The starting design was a nanobody of 121 residues, set against an acyl carrier protein from Aquimarina, or possibly one domain of it. The modelling gave it no dependable way of sitting on that target. All structures and binding effects here were computed, and none was measured.

Target: MENLLDEIAEIIAPIAECDIADVTPDVNLPNTLGVDSLRGLEIMVMIERKFKVKLSEERLQEMTTPKRIANMITEQL

Starting nanobody: QVQLVESGGGLVQAGGSLRLSCAASGFTFTILLAHWYRQAPGKEREWVAAINMVVDSTHYADSVKGRFTISRDNAKNTVYLQMNSLKPEDTAVYYCNVLVEFDDGPISHYWGQGTQVTVSS

A model of the two together, with the target as the first chain:
């Protein structure tokens, strides 16, 4: 989980244009880091590519925190 | 560097169809995600459709679902937007945006110059 969260933060920080230290496990991506739906789709693409998982369009709305993203990845491993 | 050229816009009557193309060229790159946006005069730019090239999934704004189809031709490095059942409200300049990855380089966005679509009633 911690290693997975670190990998997720490395994906999110450049896309959200923020410090990696700000990408904490519970941070709200749209409300605190300003991740709109376009940036969310980019994060989803990079997650799918890196972890070789397929996320559904409907789950984009569930990607509100790094911890939720980690849970979505582990569901498919 | 990547260059994007949109084409296929024009004047069409309501109920008609158009197919837009976005041809990408440049050094070796991989397109990860492609978008179509549109902007009508005096309005904010609106997202229209996206294709996720990693898992080959498509996404649409509610205003165009069922009428527009995004697709791709990897051999030509081209993304398409098939627009059916066009309405005057679809009148806008349509822009292509791609998110690309270079071999050992950064991930970058690229925009085309846009193509005008005009739907007359």
């Amino acid at each position: 989980m911690e290693n997975l969260l670190d990998e997720i933060a490395e994906i999110i920080a450049p896309i959200a244009e923020c410090d990696i230290a700000d990408v904490t496990p519970d941070v709200n991506l749209p409300n605190t880091l300003g991740v709109d739906s376009l940036r969310g789709l980019e994060i989803m693409v990079m997650i799918e590519r890196k972890f070789k998982v397929k996320l559904s369009e409907e789950r984009l709305q569930e990607m509100t925190t790094p911890k939720r993203i980690a849970n979505m990845i582990t569901e498919q491993l | 560097q990547v260059q994007l050229v949109e084409s296929g816009g024009g004047l069409v009557q309501a109920g008609g169809s158009l197919r837009l193309s976005c041809a990408a060229s440049g050094f070796t790159f991989t397109i990860l995600l492609a978008h179509w946006y549109r902007q009508a005069p005096g309005k904010e730019r609106e997202w229209v459709a996206a294709i996720n090239m990693v898992v080959d999934s498509t996404h649409y704004a509610d205003s165009v679902k069922g009428r527009f189809t995004i697709s791709r031709d990897n051999a030509k490095n081209t993304v398409y937007l098939q627009m059916n059942s066009l309405k005057p409200e679809d009148t806008a300049v349509y822009y292509c945006n791609v998110l690309v990855e270079f071999d050992d380089g950064p991930i970058s966005h690229y925009w085309g110059q846009g193509t005008q679509v005009t739907v007359s009633s």

Residues are numbered sequentially along each chain, without an antibody numbering scheme. Every change was made in the nanobody, and the parent always means the best design up to that point.

The first variant, L33→N/N52→A/V55→F/H109→E, altered position 33 in CDR1, 52 and 55 in CDR2, and 109 in CDR3. None of the old residues had a reliable partner. With the parent as the baseline, these changes lowered predicted affinity. The binder's placement remained uncertain, so no contact could explain the drop.

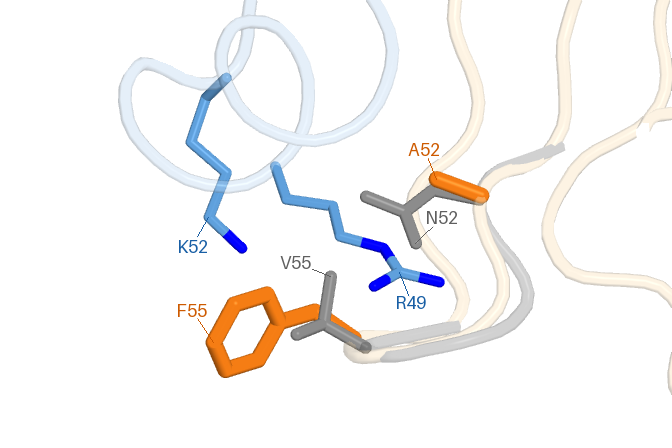
V55→F and N52→A near target R49 and K52, with the old binder laid onto the new pose, old side chains in gray, new ones in orange and target residues in blue. Each close-up shows one of several predicted models, with close polar atoms joined by dashes; the text goes by what most predictions agree on, which may be fewer bonds.

Next came L32→F/L33→I/H59→Y/H109→Q, again in all three loops and again at positions without established contacts. In summary, the prediction was a setback. Larger aromatic rings can fill out an interface, but with them the binder still found no settled position.

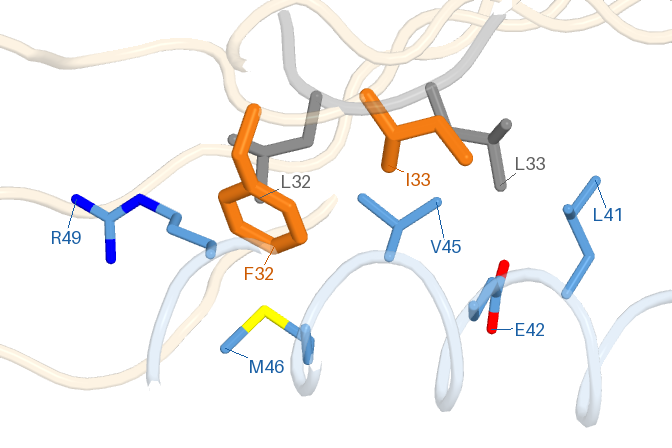
L33→I and L32→F, with target L41, E42, V45, M46 and R49.

L32→I/L33→N/N52→Y replaced two CDR1 leucines and a CDR2 asparagine, whose partners were likewise unknown. If these changes were made, binding would probably be compromised. No trustworthy complex emerged, leaving the cause open.

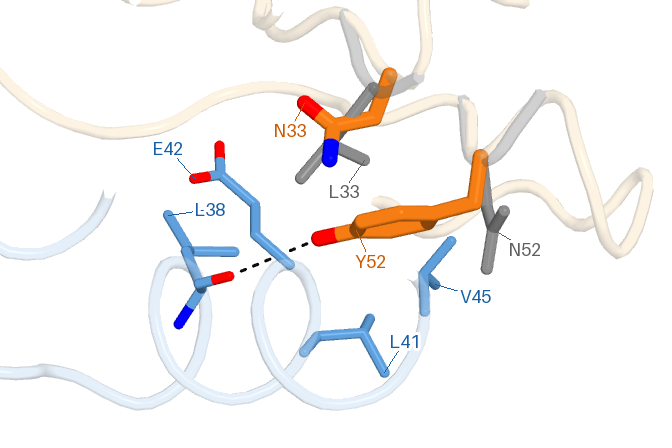
N52→Y and L33→N near target L38, L41, E42 and V45, with the old binder laid onto the new pose.

L33→I/N52→G/T58→I branched one side chain, removed another and made CDR2 position 58 hydrophobic, all on the same unplaced parent. Predicted affinity stayed about at baseline. The pose was still unresolved, and the parent was kept.

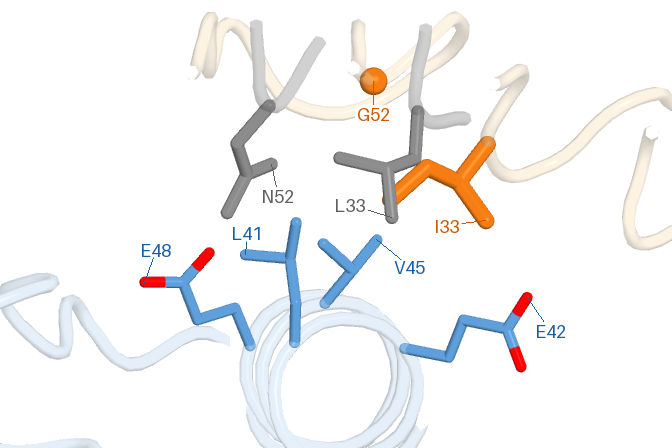
L33→I and N52→G, with target L41, E42, V45 and E48.

H109→R changed only a CDR3 histidine, which had no assignable contact. The computed verdict was a setback. Arginine might seem a natural match for an acidic target, but that charge alone did not settle the binder anywhere.

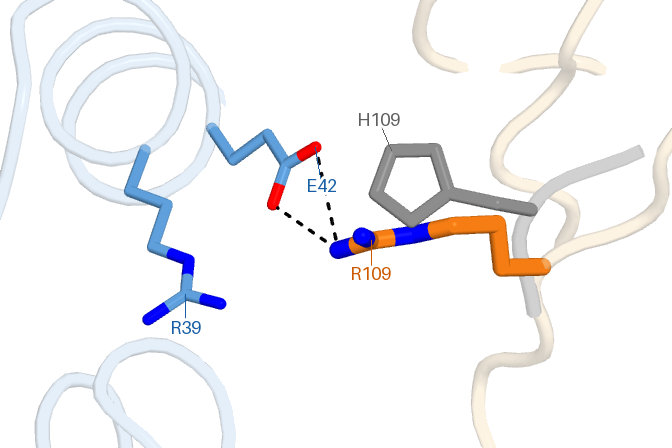
H109→R, with target R39 and E42.

L32→Q/V55→I/L99→M/I107→Y exchanged four aliphatic residues, the latter two in CDR3, none with a known partner. Binding would probably suffer if these changes were made. The variant also lacked a credible placement, so the loss could not be traced to any position.

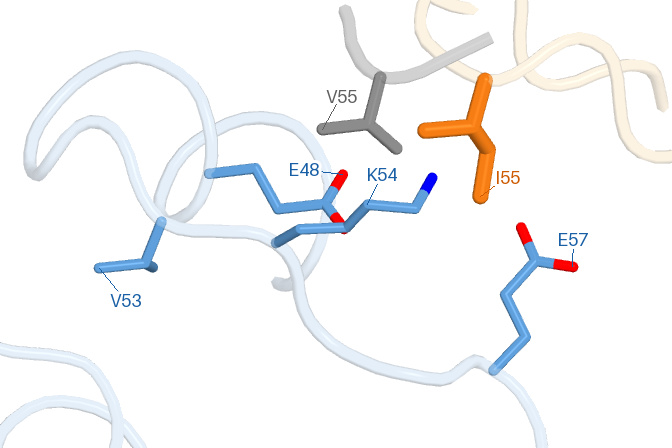
V55→I, with target E48, V53, K54 and E57.

V55→Q replaced a CDR2 valine that had no defined contact. Measured against the parent's prediction, it raised expected affinity. The binder now took up a definite position, with Q55 hydrogen bonding to target E48 and to the backbone of target L55. A glutamine amide can make bonds that valine, isoleucine and phenylalanine side chains cannot, which probably helped anchor the loop. This variant became the parent.

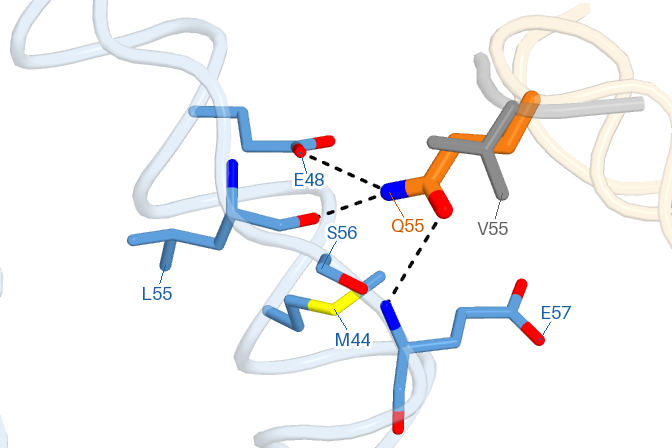
V55→Q near target M44, E48, L55, S56 and E57, with the old binder laid onto the new pose.

On that background came L32→Q/L33→I/N52→T/H109→R. L32 had rested against target V45 and R49, and L33 against target L41 and E42, while N52 and H109 had hydrogen bonded to target E57 and E42, respectively. The prediction amounted to a large improvement.

Q32 now lay against target M46 and R49, I33 kept the leucine's partners, and T52 met target L41 and V45. R109 formed a salt bridge with target E42, despite the like charge of target R39 nearby. Q55 lost its backbone bond, but CDR3 gained contacts: L99 with target I15, E101 with target M46 and I107 with target I11. Broader packing against the target's helices was a plausible reason for the gain, though this variant could not divide the credit. All four changes were carried forward, including the arginine that had fared poorly in the unplaced starting design.

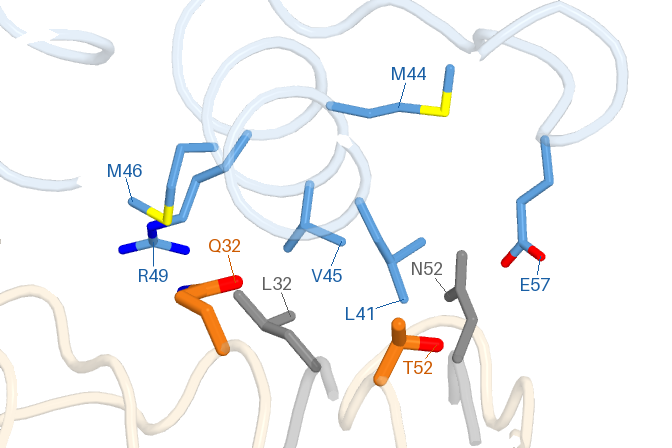
L32→Q and N52→T, with target L41, V45, M46, R49 and E57.

T30→Y/T52→G/L99→R followed. In CDR1, T30 had only grazed target R49, while T52 had covered target L41 and V45, and L99 had nestled among target I15, E42 and M46. If these changes were made, binding would probably be severely compromised. The binder lost its defined placement. Glycine removed a packing side chain and arginine brought charge to a largely hydrophobic spot, and either could have been responsible.

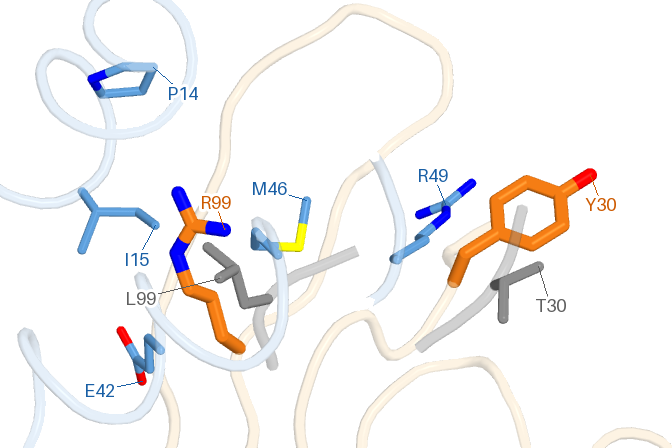
L99→R and T30→Y, with target P14, I15, E42, M46 and R49.

T52→I/S57→R/L99→V/R109→K altered the same packing residues at 52 and 99, along with S57, hydrogen bonded to target E57, and R109, paired with target E42. Relative to the parent, predicted affinity fell. I52 kept the threonine's partners and R57 formed a salt bridge with target E57. K109 touched target I15 and paired with target E17 and E42, still close to target R39. However, the shorter V99 no longer reached target I15, I33 traded target L41 for V45, and H59 let go of target L41 and E57. The added salt bridges apparently did not make up for what was lost.

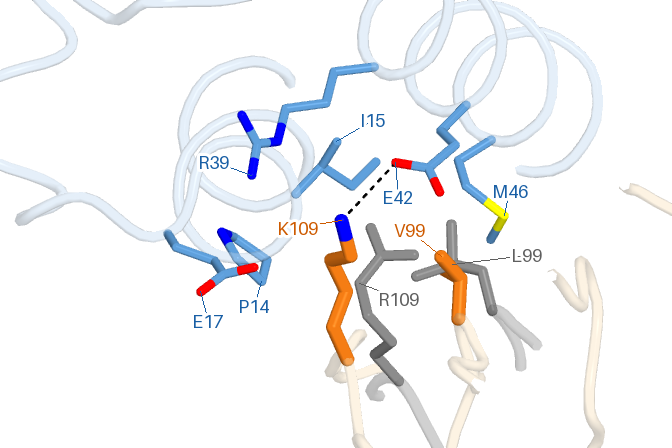
R109→K and L99→V, with target I15, E17, R39, E42 and M46.

L99→T tested the leucine between target I15, E42 and M46 on its own. The computed result was a major setback. No reliable pose survived. Threonine is shorter and more polar, so this spot probably needed leucine's reach and nonpolar surface. Valine, shaped like threonine but without its hydroxyl, had at least allowed a pose in the preceding variant.

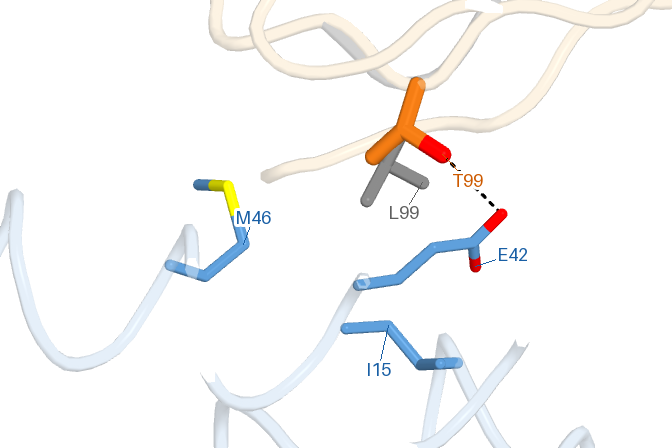
L99→T, with target I15, E42 and M46.

Q32→L restored the original residue where glutamine had lain against target M46 and R49. With this change, binding would probably be much weaker. Leucine touched the same two residues, so its own contacts did not explain the result. Elsewhere, H35 gained packing against target L38 and E42 and Q55 regained its backbone bond, but L99 and E101 lost target M46, and I107 lost target I11. In this parent, glutamine seemed to support a seating that kept CDR3 close to the target.

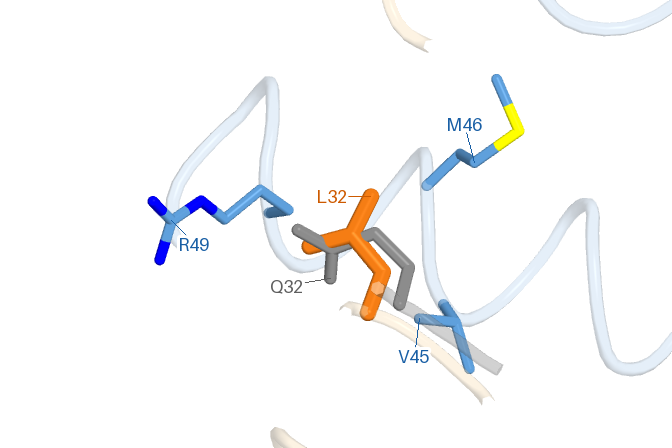
Q32→L, with target V45, M46 and R49.

I33→Q/Q55→L/L99→F/I107→P involved all three loops. I33 had leaned on target L41 and E42, Q55 had bonded to target E48, L99 had met target I15, E42 and M46, and I107 had covered target I11, P14 and M46. Against the parent, predicted affinity dropped sharply. The complex became uncertain. Losing the amide at 55, crowding position 99 or constraining CDR3 with proline were all possible causes, and none could be singled out.

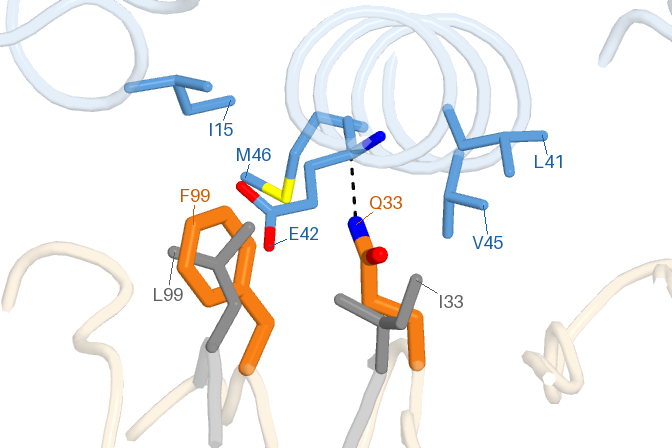
I33→Q and L99→F, with target I15, L41, E42, V45 and M46.

Q32→D/I33→T/T52→R/I107→M replaced a row of packing residues: Q32 on target M46 and R49, I33 on target L41 and E42, T52 on target L41 and V45, and I107 on target I11, P14 and M46. Overall, the modelling indicated a large setback. The binder again had no secure placement. Charges at 32 and 52 may have been costly beside target methionine, leucine and valine, though the other changes could also have contributed.

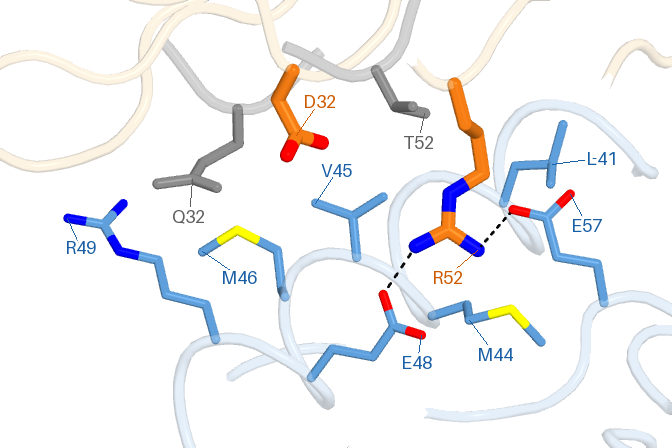
T52→R and Q32→D, with target L41, V45, M46, E48, R49 and E57.

I33→L/T52→N/S108→E/R109→H restored three starting residues and altered a CDR3 serine with no steady contact. I33 had touched target L41 and E42, T52 target L41 and V45, and R109 had paired with target E42. If these changes were made, binding would probably be greatly compromised. L33 kept the same partners, N52 exchanged its packing for a hydrogen bond to target E57, E108 found no lasting partner, and H109 merely brushed target R39 and E42. L99 lost target I15 and E101 lost target M46. Keeping Q32 was apparently not enough to hold the closer fit.

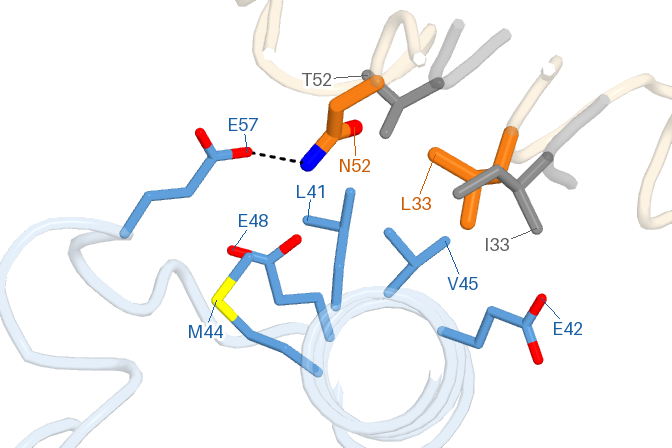
T52→N and I33→L, with target L41, E42, V45, E48 and E57.

T30→D/Q32→L/H35→N/L99→V came next. T30 had skimmed target R49, Q32 had met target M46 and R49, H35 in CDR1 had hydrogen bonded to target E42, and L99 had touched target I15, E42 and M46. Predicted affinity ended far below the parent's. The pose dissolved into uncertainty, consistent with the harm already seen from leucine at 32 and from shortening position 99.

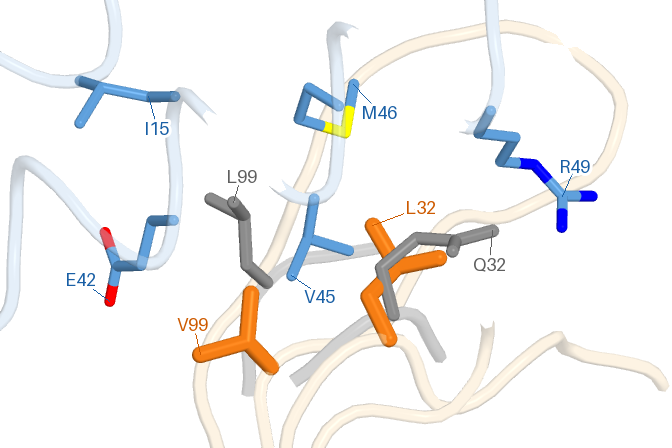
Q32→L and L99→V, with target I15, E42, V45, M46 and R49.

H35→A/E101→T/P106→S replaced the histidine bonded to target E42, a CDR3 glutamate that touched target M46 and formed a salt bridge with target R49, and a CDR3 proline with no steady contact. In sum, the prediction was an improvement.

A35 only just reached target L38, T101 rested on target M46 and R49 without the salt bridge, and S106 stayed clear. Framework Y37 now met target L38, and R109 added a hydrogen bond to the backbone of target I15. I33 shifted from target L41 to V45, and Q32 left target R49. Smaller side chains may have let the surfaces settle together, outweighing the lost polar bonds, although no change was tested alone. All three were carried forward.

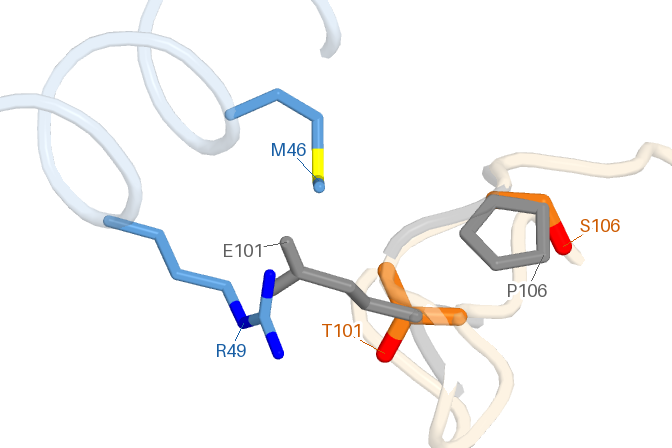
E101→T and P106→S, with target M46 and R49.

R109→H replaced the arginine that bonded to the backbone of target I15 and paired with target E42, close to target R39. If this change were made, binding would probably be weakened. Histidine touched target I15, R39 and E42 and hydrogen bonded to target E17, R39 and E42, but the salt bridge and backbone bond were gone. In this seating, those seemed worth more than the new contacts and the relief from like charge.

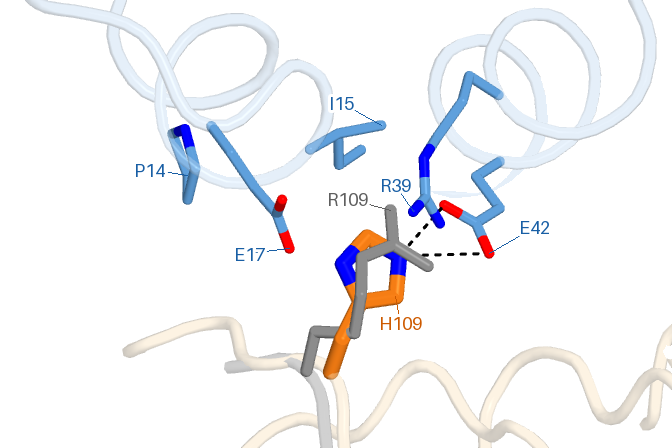
R109→H, with target P14, I15, E17, R39 and E42.

The best design overall was therefore the parent of that variant, carrying L32→Q/L33→I/H35→A/N52→T/V55→Q/E101→T/P106→S/H109→R. It had a confidently modelled interface and was predicted to bind far better than the start.

Final nanobody: QVQLVESGGGLVQAGGSLRLSCAASGFTFTIQIAAWYRQAPGKEREWVAAITMVQDSTHYADSVKGRFTISRDNAKNTVYLQMNSLKPEDTAVYYCNVLVTFDDGSISRYWGQGTQVTVSS

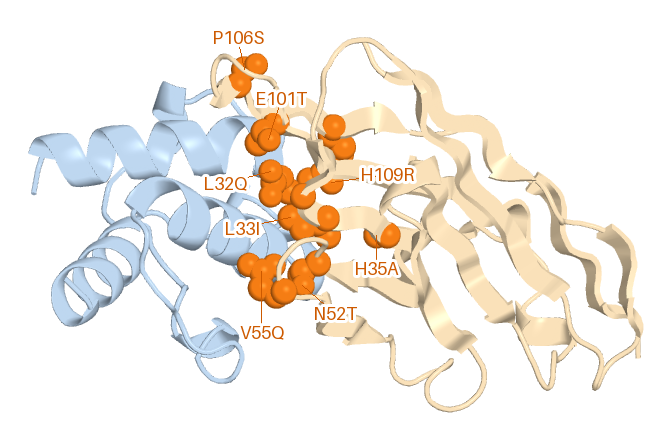
The whole final complex, with the target in pale blue, the binder in pale orange and side chains that differ from the start as orange spheres.

For this target, the predictions favored covering a mostly hydrophobic helical surface and securing its edges with polar bonds. Position 99 wanted leucine against target I15, E42 and M46, with I107 alongside on target I11, P14 and M46. Position 32 favored glutamine over leucine beside target M46. Compact, branched I33, T52 and T101 covered target L41, E42, V45, M46 and R49 between them, while framework Y37 and W47 met target L38, with a small alanine nearby at 35.

At the edges, the predictions favored an amide at 55 for target E48, hydrogen bonding side chains at 57 and 59 for target E57, and, once the binder was seated, arginine at 109 for target E42 and the I15 backbone. They argued against shortening position 99 or making it polar and, less firmly because the changes came in groups, against charges at 32 and 52. Extra salt bridges were no guarantee of better predicted binding when the surrounding packing was disturbed.